# Shaping a Helical Minibinder Against an Archease

The target was an archease from a Candidatus Woesearchaeota archaeon, and the sequence used may be just one domain of it.

Target sequence: MKSKIEEITLKANAESLEKTFSKMATELYNLVIEVEEIDLISTRTIILRSRDLKNLLYQFLKRLFDLANNDLFVLSSVKSLTIEQISEEYMLNSILIGDKMKPEYKVKDIIKQITDRNILIKEDLQGTHAQINLVIERRNVQEENKNEV

Its site included a helix end and adjoining loop around Ala68 to Leu72, a long loop from Lys100 to Asp109, and a nearby patch containing Ile110, Lys112, Glu137 and Arg139. A 72-residue minibinder faced this surface with its second and third helices.

Starting binder: MSELSEEEREIAREAEEMADEIMEEVKRRGESGLFGVLFAREALASVENPRLQRRALRVVIERLERYLERRR

Predicted structure:
Amino acid sequence: MKSKIEEITLKANAESLEKTFSKMATELYNLVIEVEEIDLISTRTIILRSRDLKNLLYQFLKRLFDLANNDLFVLSSVKSLTIEQISEEYMLNSILIGDKMKPEYKVKDIIKQITDRNILIKEDLQGTHAQINLVIERRNVQEENKNEV
Amino acid sequence: MSELSEEEREIAREAEEMADEIMEEVKRRGESGLFGVLFAREALASVENPRLQRRALRVVIERLERYLERRR
Repeated sequence: MKSKIEEITLKANAESLEKTFSKMATELYNLVIEVEEIDLISTRTIILRSRDLKNLLYQFLKRLFDLANNDLFVLSSVKSLTIEQISEEYMLNSILIGDKMKPEYKVKDIIKQITDRNILIKEDLQGTHAQINLVIERRNVQEENKNEV
Repeated sequence: MSELSEEEREIAREAEEMADEIMEEVKRRGESGLFGVLFAREALASVENPRLQRRALRVVIERLERYLERRR
């Protein structure tokens, strides 16, 4: 009753591709929990290969989504993330730090799906930019407090 | 080492019962991961005793972890 499913665009930009991927990870998790509130207790490693950067981004976020749903891992920060191009493949190697879910961590909204829609990765004079669409469920839809005209 | 007070024993028992009901619903709906945690938090929102509320949520999280491990 008090929930709403919507498709949104998750965006990040930073000074490098690797920093942009890292920022996408923390922005993704900030939709679900407050990353600043998460204790630095345990680590997780993500290793991915893809011939296509857009697919690499999709797979990376999908793996993060699976960590939350299958292991109840909640991210605090990306400790390291490297992307190397070897032959015709990109190899991503990331170390994540965070914690197992516990009562003290509040869950905000629910990510229902990482989509393969609207994926963009580009570089320009302002830096590296990335985006992808998500399907999310807003659990506490706020009522707007508007003055009637 | 220390004995639980009568109140603490009652809270523990009640928390286990609430967690049983919540886990049955989570399993029936096919919910898992953080959705299951959020569902549990919402189901416990009306519990006035914050110690009971927190304890029941912890039990649910522990049971959910075991449930997810067995499904993999």

All structures here were modelled, and every statement about binding is a prediction drawn from them, not a measurement. A script chose the mutations, and each mutant was built from and compared with the reference, the best design up to that point.

## Helix 2 and its neighbors

The first mutant, R41Y with L64M, left predicted binding about the same and was not kept. Tyr41 preserved the arginine's hydrogen bonds to the backbone of target Pro103 and Tyr105, added one to Lys102, and lay against Met101 and Val107. Met64 touched the target's Leu72, as leucine had. The extra contacts brought no net gain.

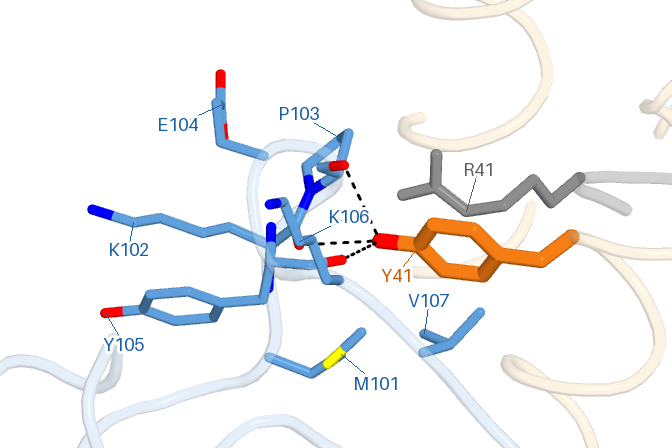
R41Y beside target residues Met101 to Val107, with the old side chain in gray, the new one in orange and the target's residues in blue. Throughout, dashed lines are the polar contacts of just the one model drawn; a bond that most other predictions lack is treated as absent in the text.

With L34T and L38Q, predicted binding was far weaker. Thr34 hydrogen-bonded to the target's Ala68 backbone but no longer reached its Val32, while Gln38 stayed on target Val107 and Ile110 and lost Arg139. Replacing two leucines with polar residues probably left this greasy surface poorly covered.

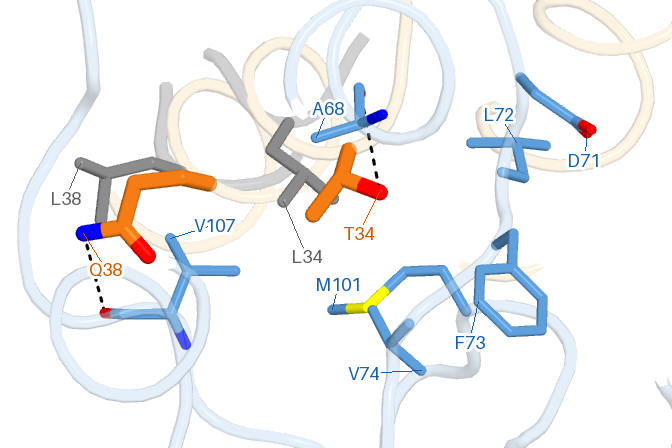
L34T and L38Q, with target residues including Ala68, Leu72, Met101 and Val107.

Pairing L38R with R54H was predicted to be helpful, and this mutant became the reference. Arg38 kept the leucine's contacts with target Val107, Ile110 and Arg139 and added a hydrogen bond to the Lys108 backbone, despite bringing its positive charge near Arg139. Arginine can do both jobs because its polar tip sits on a long hydrocarbon stem. On helix 3, His54 settled against target Pro103 and hydrogen-bonded to Glu104, both of which Arg54 had only grazed.

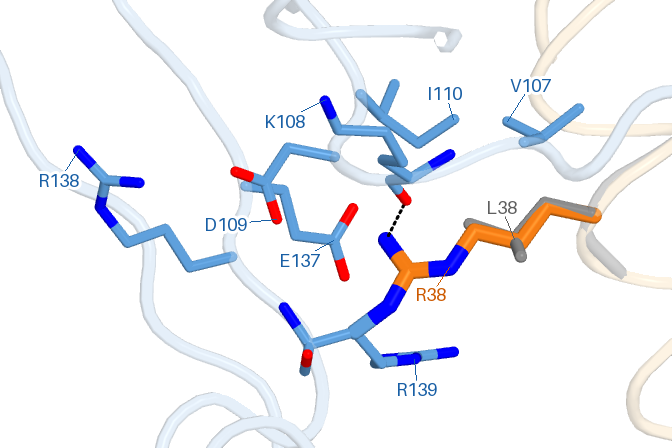
L38R among target Val107, Lys108, Ile110, Glu137 and Arg139.

Predicted binding was stronger after L34M and R41Q, which were also carried into the reference. Leu34 had rested on the target's Val32 and Ala68. The longer, flexible methionine also reached target Leu72 and Met101, and its backbone bonded to Asn69. Gln41 traded the arginine's bond to target Pro103 for one to the Val107 backbone, kept the bond to Tyr105, and leaned on Val107. Either mutation, or both, could explain the gain.

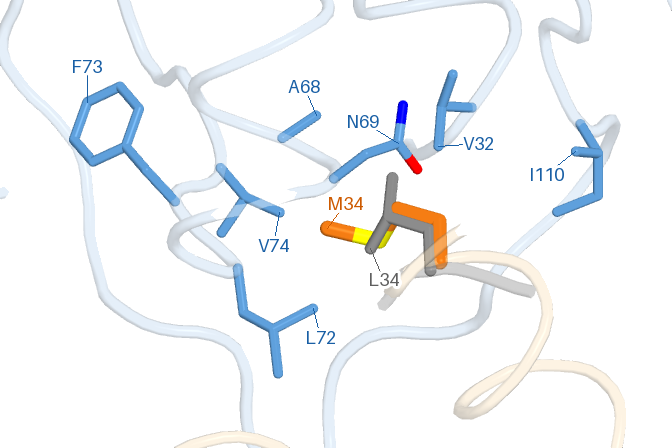
L34M with target Val32, Ala68, Asn69 and Leu72.

Q41I and I61W together were predicted to be very harmful. Isoleucine has no side-chain hydrogen bonding groups, and Ile41 lost the bonds to the target's loop backbone that arginine, tyrosine and glutamine had all made. Trp61 met the same target residues as Ile61 (Met101, Lys102 and Pro103), but its bulk may have disturbed the fit, since binder His54 came off Pro103.

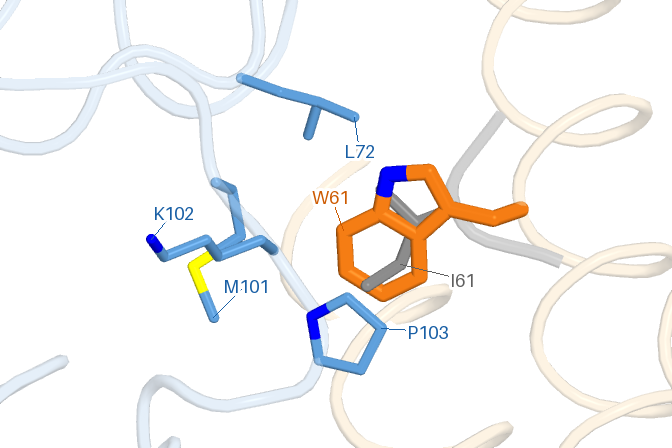
I61W next to target Leu72, Met101, Lys102 and Pro103.

## The rim near target Lys112 and Glu104

F35E with R66A was predicted to be harmless, with no gain to justify a new reference. Phe35 had hardly touched target Ile110, whereas Glu35 lay against it and formed a salt bridge with Lys112. However, Glu35 also sat near the target's negative Glu137, and binder Glu31 lost its own bridge to Lys112. Position 66 had no lasting target contact either way.

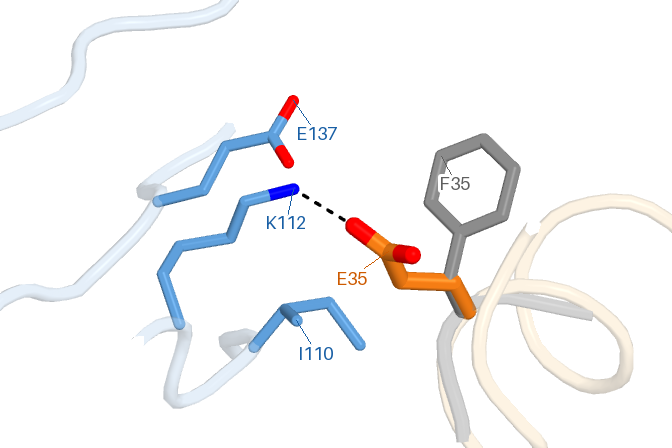
F35E with target Ile110, Lys112 and Glu137.

Combining F35E with E6P likewise left predicted binding essentially unchanged. Position 6, in helix 1, stayed clear of the target. Glu35 again took over target Lys112 from binder Glu31, suggesting that one salt bridge had simply replaced another.

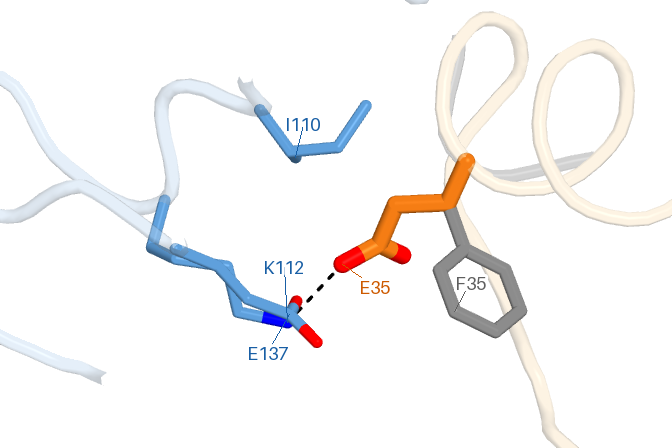
F35E, from the mutant also carrying E6P, near target Ile110, Lys112 and Glu137.

E31M and H54R made little difference to predicted binding, so the reference stood. Met31 gave up the bridge to target Lys112, while Arg54 remained on Pro103 and replaced histidine's hydrogen bond to Glu104 with a salt bridge. Unless these effects cancelled, the Lys112 bridge was dispensable, and the earlier gain probably owed more to L38R than to R54H.

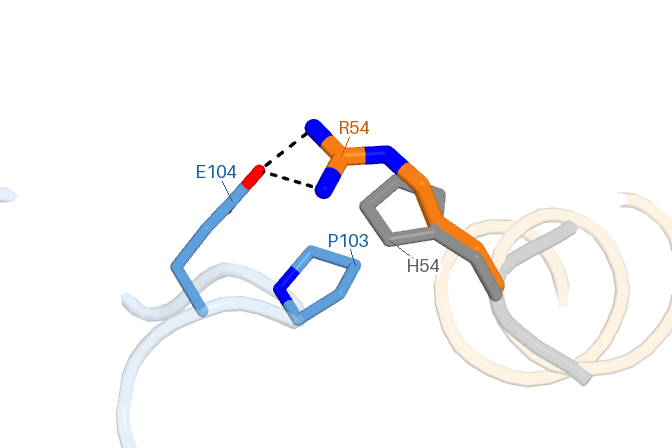
H54R beside target Pro103 and Glu104.

## Around target Pro103 and Leu72

Predicted binding became much weaker with L57F and L64G. Phe57 sat on target Pro103 as leucine had, but Gly64 had no side chain to offer the target's Leu72. Binder Ile61 also slipped off Lys102 and Pro103. Glycine tends to destabilize helices, so the damage may have extended beyond the missing contact.

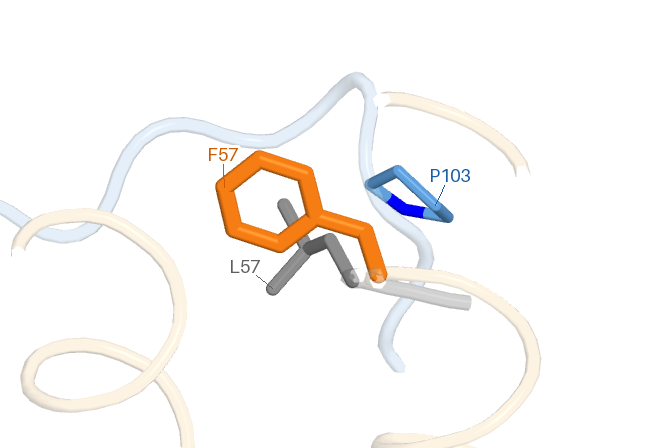
L57F against target Pro103.

The E42L and L68V mutant was predicted to be harmful. Leu42 still touched target Arg139 but could not replace the glutamate's salt bridge. The shorter Val68 kept target Asn70 and lost Leu72, as did binder Val37 and Leu64. Both the lost charge pair and the thinner hydrophobic cover were plausible causes.

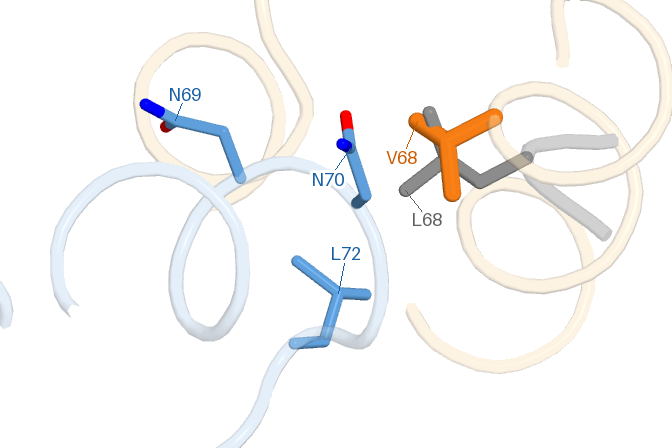
L68V with target Asn69, Asn70 and Leu72.

For V37S with R58E, predicted binding was far weaker. Val37 had bridged target Leu72, Met101 and Val107, and the small, polar serine retained only Met101. Binder Met34 also lost target Leu72. Glu58 stayed on Pro103 like the arginine before it, so the contacts pointed toward position 37, though the charge reversal near target Glu104 may have contributed.

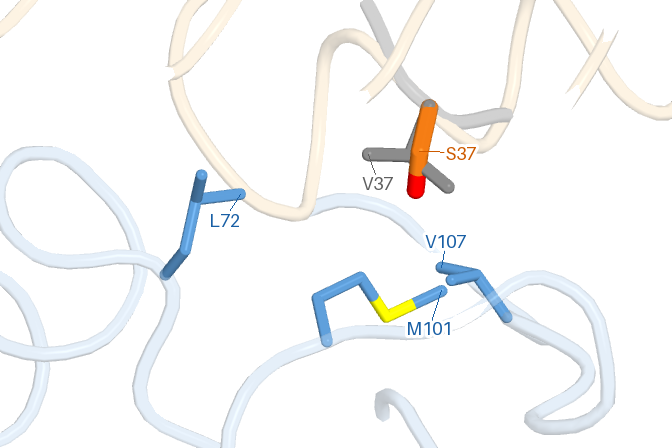
V37S facing target Leu72, Met101 and Val107.

E31D plus I61F gave weaker predicted binding. Asp31 lost the bridge to target Lys112, a loss that had been tolerated before. Phe61 kept isoleucine's partners, but binder Met34 lost target Met101 and binder Glu65 lost target Leu72. As with tryptophan, an aromatic ring at 61 seemed to unsettle its neighbors.

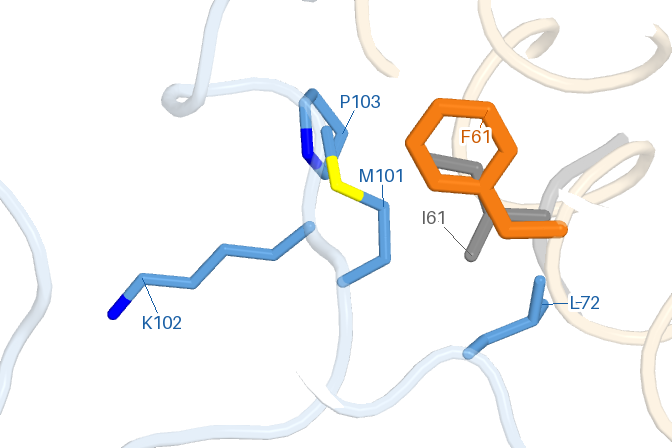
I61F among target Leu72, Met101, Lys102 and Pro103.

## The binder's C-terminal end

L68I and R72L were predicted to be harmless, but did not displace the reference. Ile68 preserved the contacts with target Asn70 and Leu72. The binder's new Leu72 rested on target Asn70, giving up arginine's hydrogen bond to that residue's backbone and its salt bridge to Asp71. That terminal bridge therefore appeared replaceable.

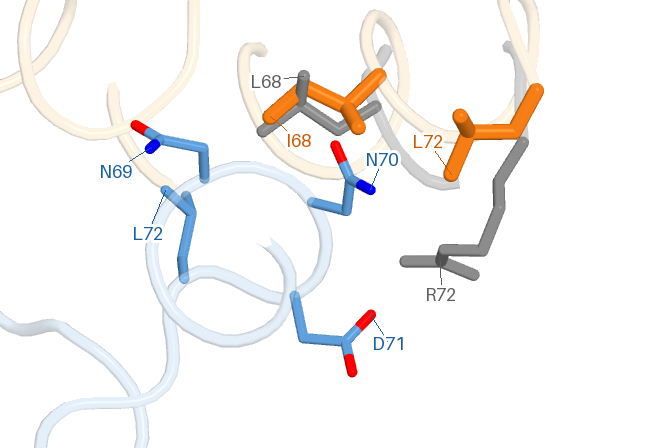
L68I and R72L beside target Asn69, Asn70, Asp71 and Leu72.

At the same positions, L68W and R72I weakened predicted binding. Trp68 touched target Asn70 but missed Leu72, which binder Leu64 also lost, and Ile72 made no stable contact. Position 68 seemed to need a medium-sized side chain, since both valine and tryptophan failed to reach the target's Leu72.

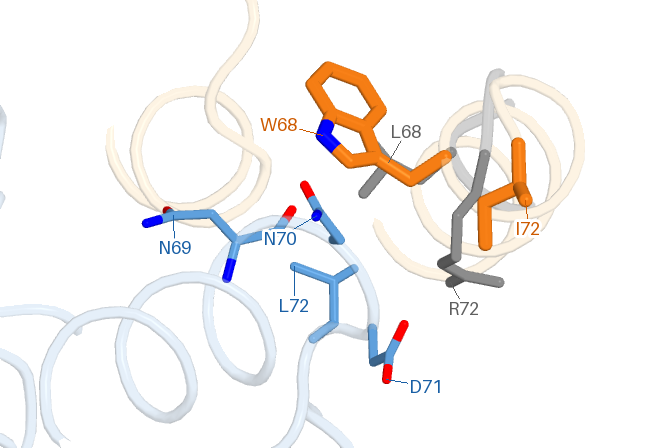
L68W and R72I near target Asn69, Asn70, Asp71 and Leu72.

## Across both helices and the flanking loops

R38Q with L57F was predicted to be harmful. In the reference, Arg38 bonded to the backbones of target Lys108 and Glu137 and formed a salt bridge with Glu137. Gln38 kept the packing partners but exchanged those polar links for a hydrogen bond to Arg139, and binder Met34 lost target Val32, Leu72 and Met101. Phe57 again stayed on Pro103. Both mutations had appeared earlier in mutants with weaker predicted binding, so neither could be singled out.

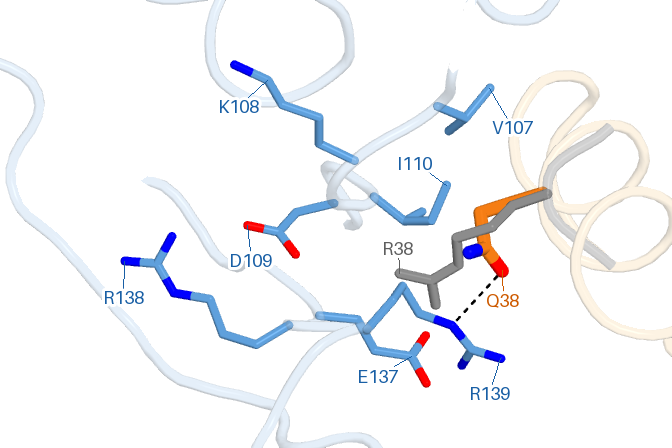
R38Q with target Val107, Lys108, Ile110, Glu137 and Arg139.

Predicted binding held steady with M1D and S32M, and the reference was retained. Position 1 made no persistent target contact. Met32 abandoned serine's hydrogen bond to target Asn69, and binder Gly33 lost its backbone bond to the same residue, suggesting that these links were not essential.

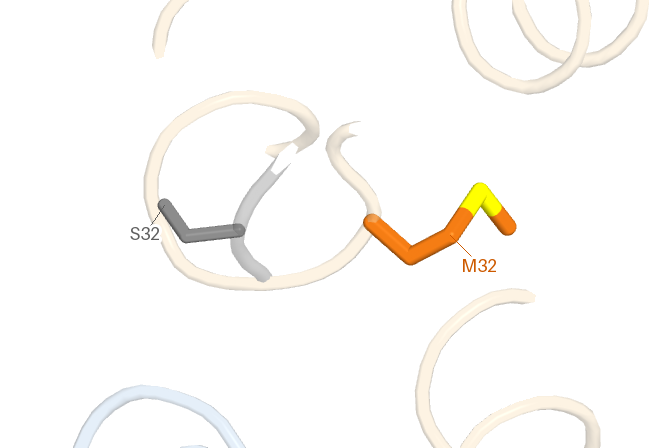
S32M, with the old binder laid onto the new pose and no target residue close enough to be drawn.

L64F and R72Q resulted in weaker predicted binding. Phe64 lost the contact with target Leu72 that leucine and methionine had made. Gln72 still bonded to the target's Asn70 backbone and held Asp71 through a hydrogen bond instead of a salt bridge. Since losing that bridge had been tolerated once, Phe64 was the likelier cause.

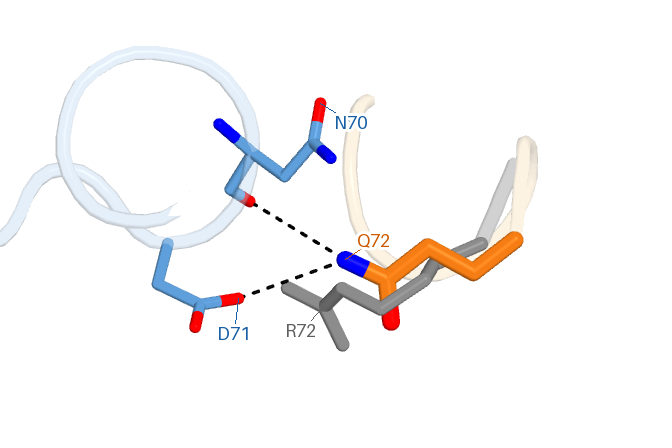
R72Q with target Asn70 and Asp71.

H54Y together with L57Y was also predicted to be harmful. Tyr54 kept histidine's contact with target Pro103 and its hydrogen bond to Glu104, and packed against Glu104 too. Tyr57 stayed on Pro103, as leucine had. The contacts did not explain the decline.

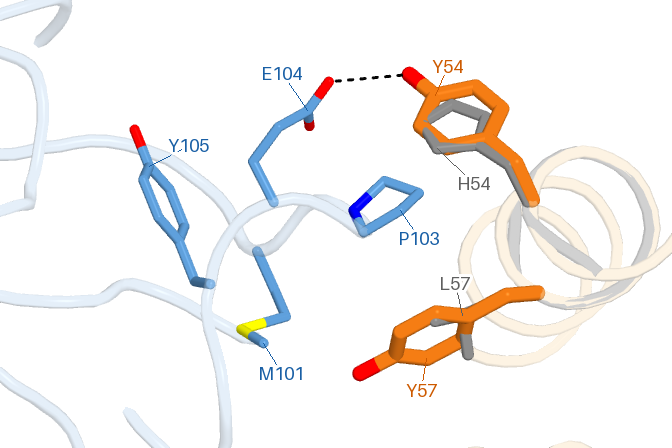
H54Y and L57Y beside target Met101, Pro103, Glu104 and Tyr105.

## What this target wants

The best design carried L34M, L38R, R41Q and R54H. Its predicted binding was far stronger than the starting binder's, and its interface was modelled with confidence.

Final binder: MSELSEEEREIAREAEEMADEIMEEVKRRGESGMFGVRFAQEALASVENPRLQHRALRVVIERLERYLERRR

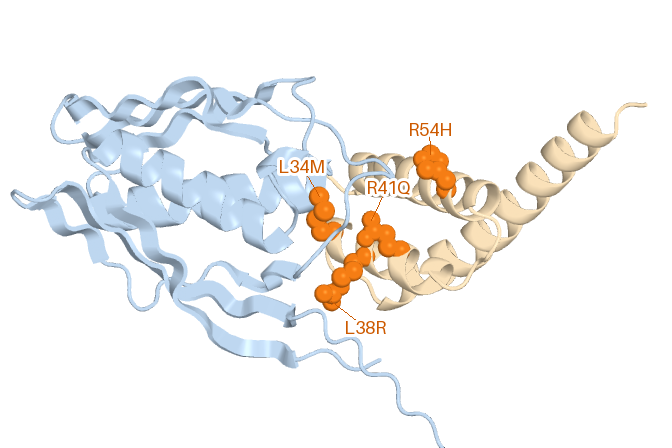
The final complex, with the target in pale blue, the binder in pale orange and the side chains that differ from the start as orange spheres.

Mutations came in pairs, so preferences at single positions remain inferences. The predictions favored a hydrophobic center over the target's Leu72, Met101, Pro103 and Val107, built from binder Met34, Val37, Leu57 and Ile61, with leucine or methionine at 64 and leucine or isoleucine at 68.

Around that center, they favored side chains able to reach the target's exposed backbone and charges: arginine at binder position 38, a hydrogen bond donor such as glutamine at 41, and histidine or arginine at 54. Binder Glu42 looked worth keeping opposite target Arg139, while positions 31, 32, 35 and 72 were more forgiving.

The changes to avoid, going by these predictions, were small or polar residues at binder positions 34, 37 and 64, glutamine at 38, isoleucine at 41, valine at 68, and aromatic rings at 57, 61, 64 or 68. Every mutant containing one of them had weaker predicted binding than its reference.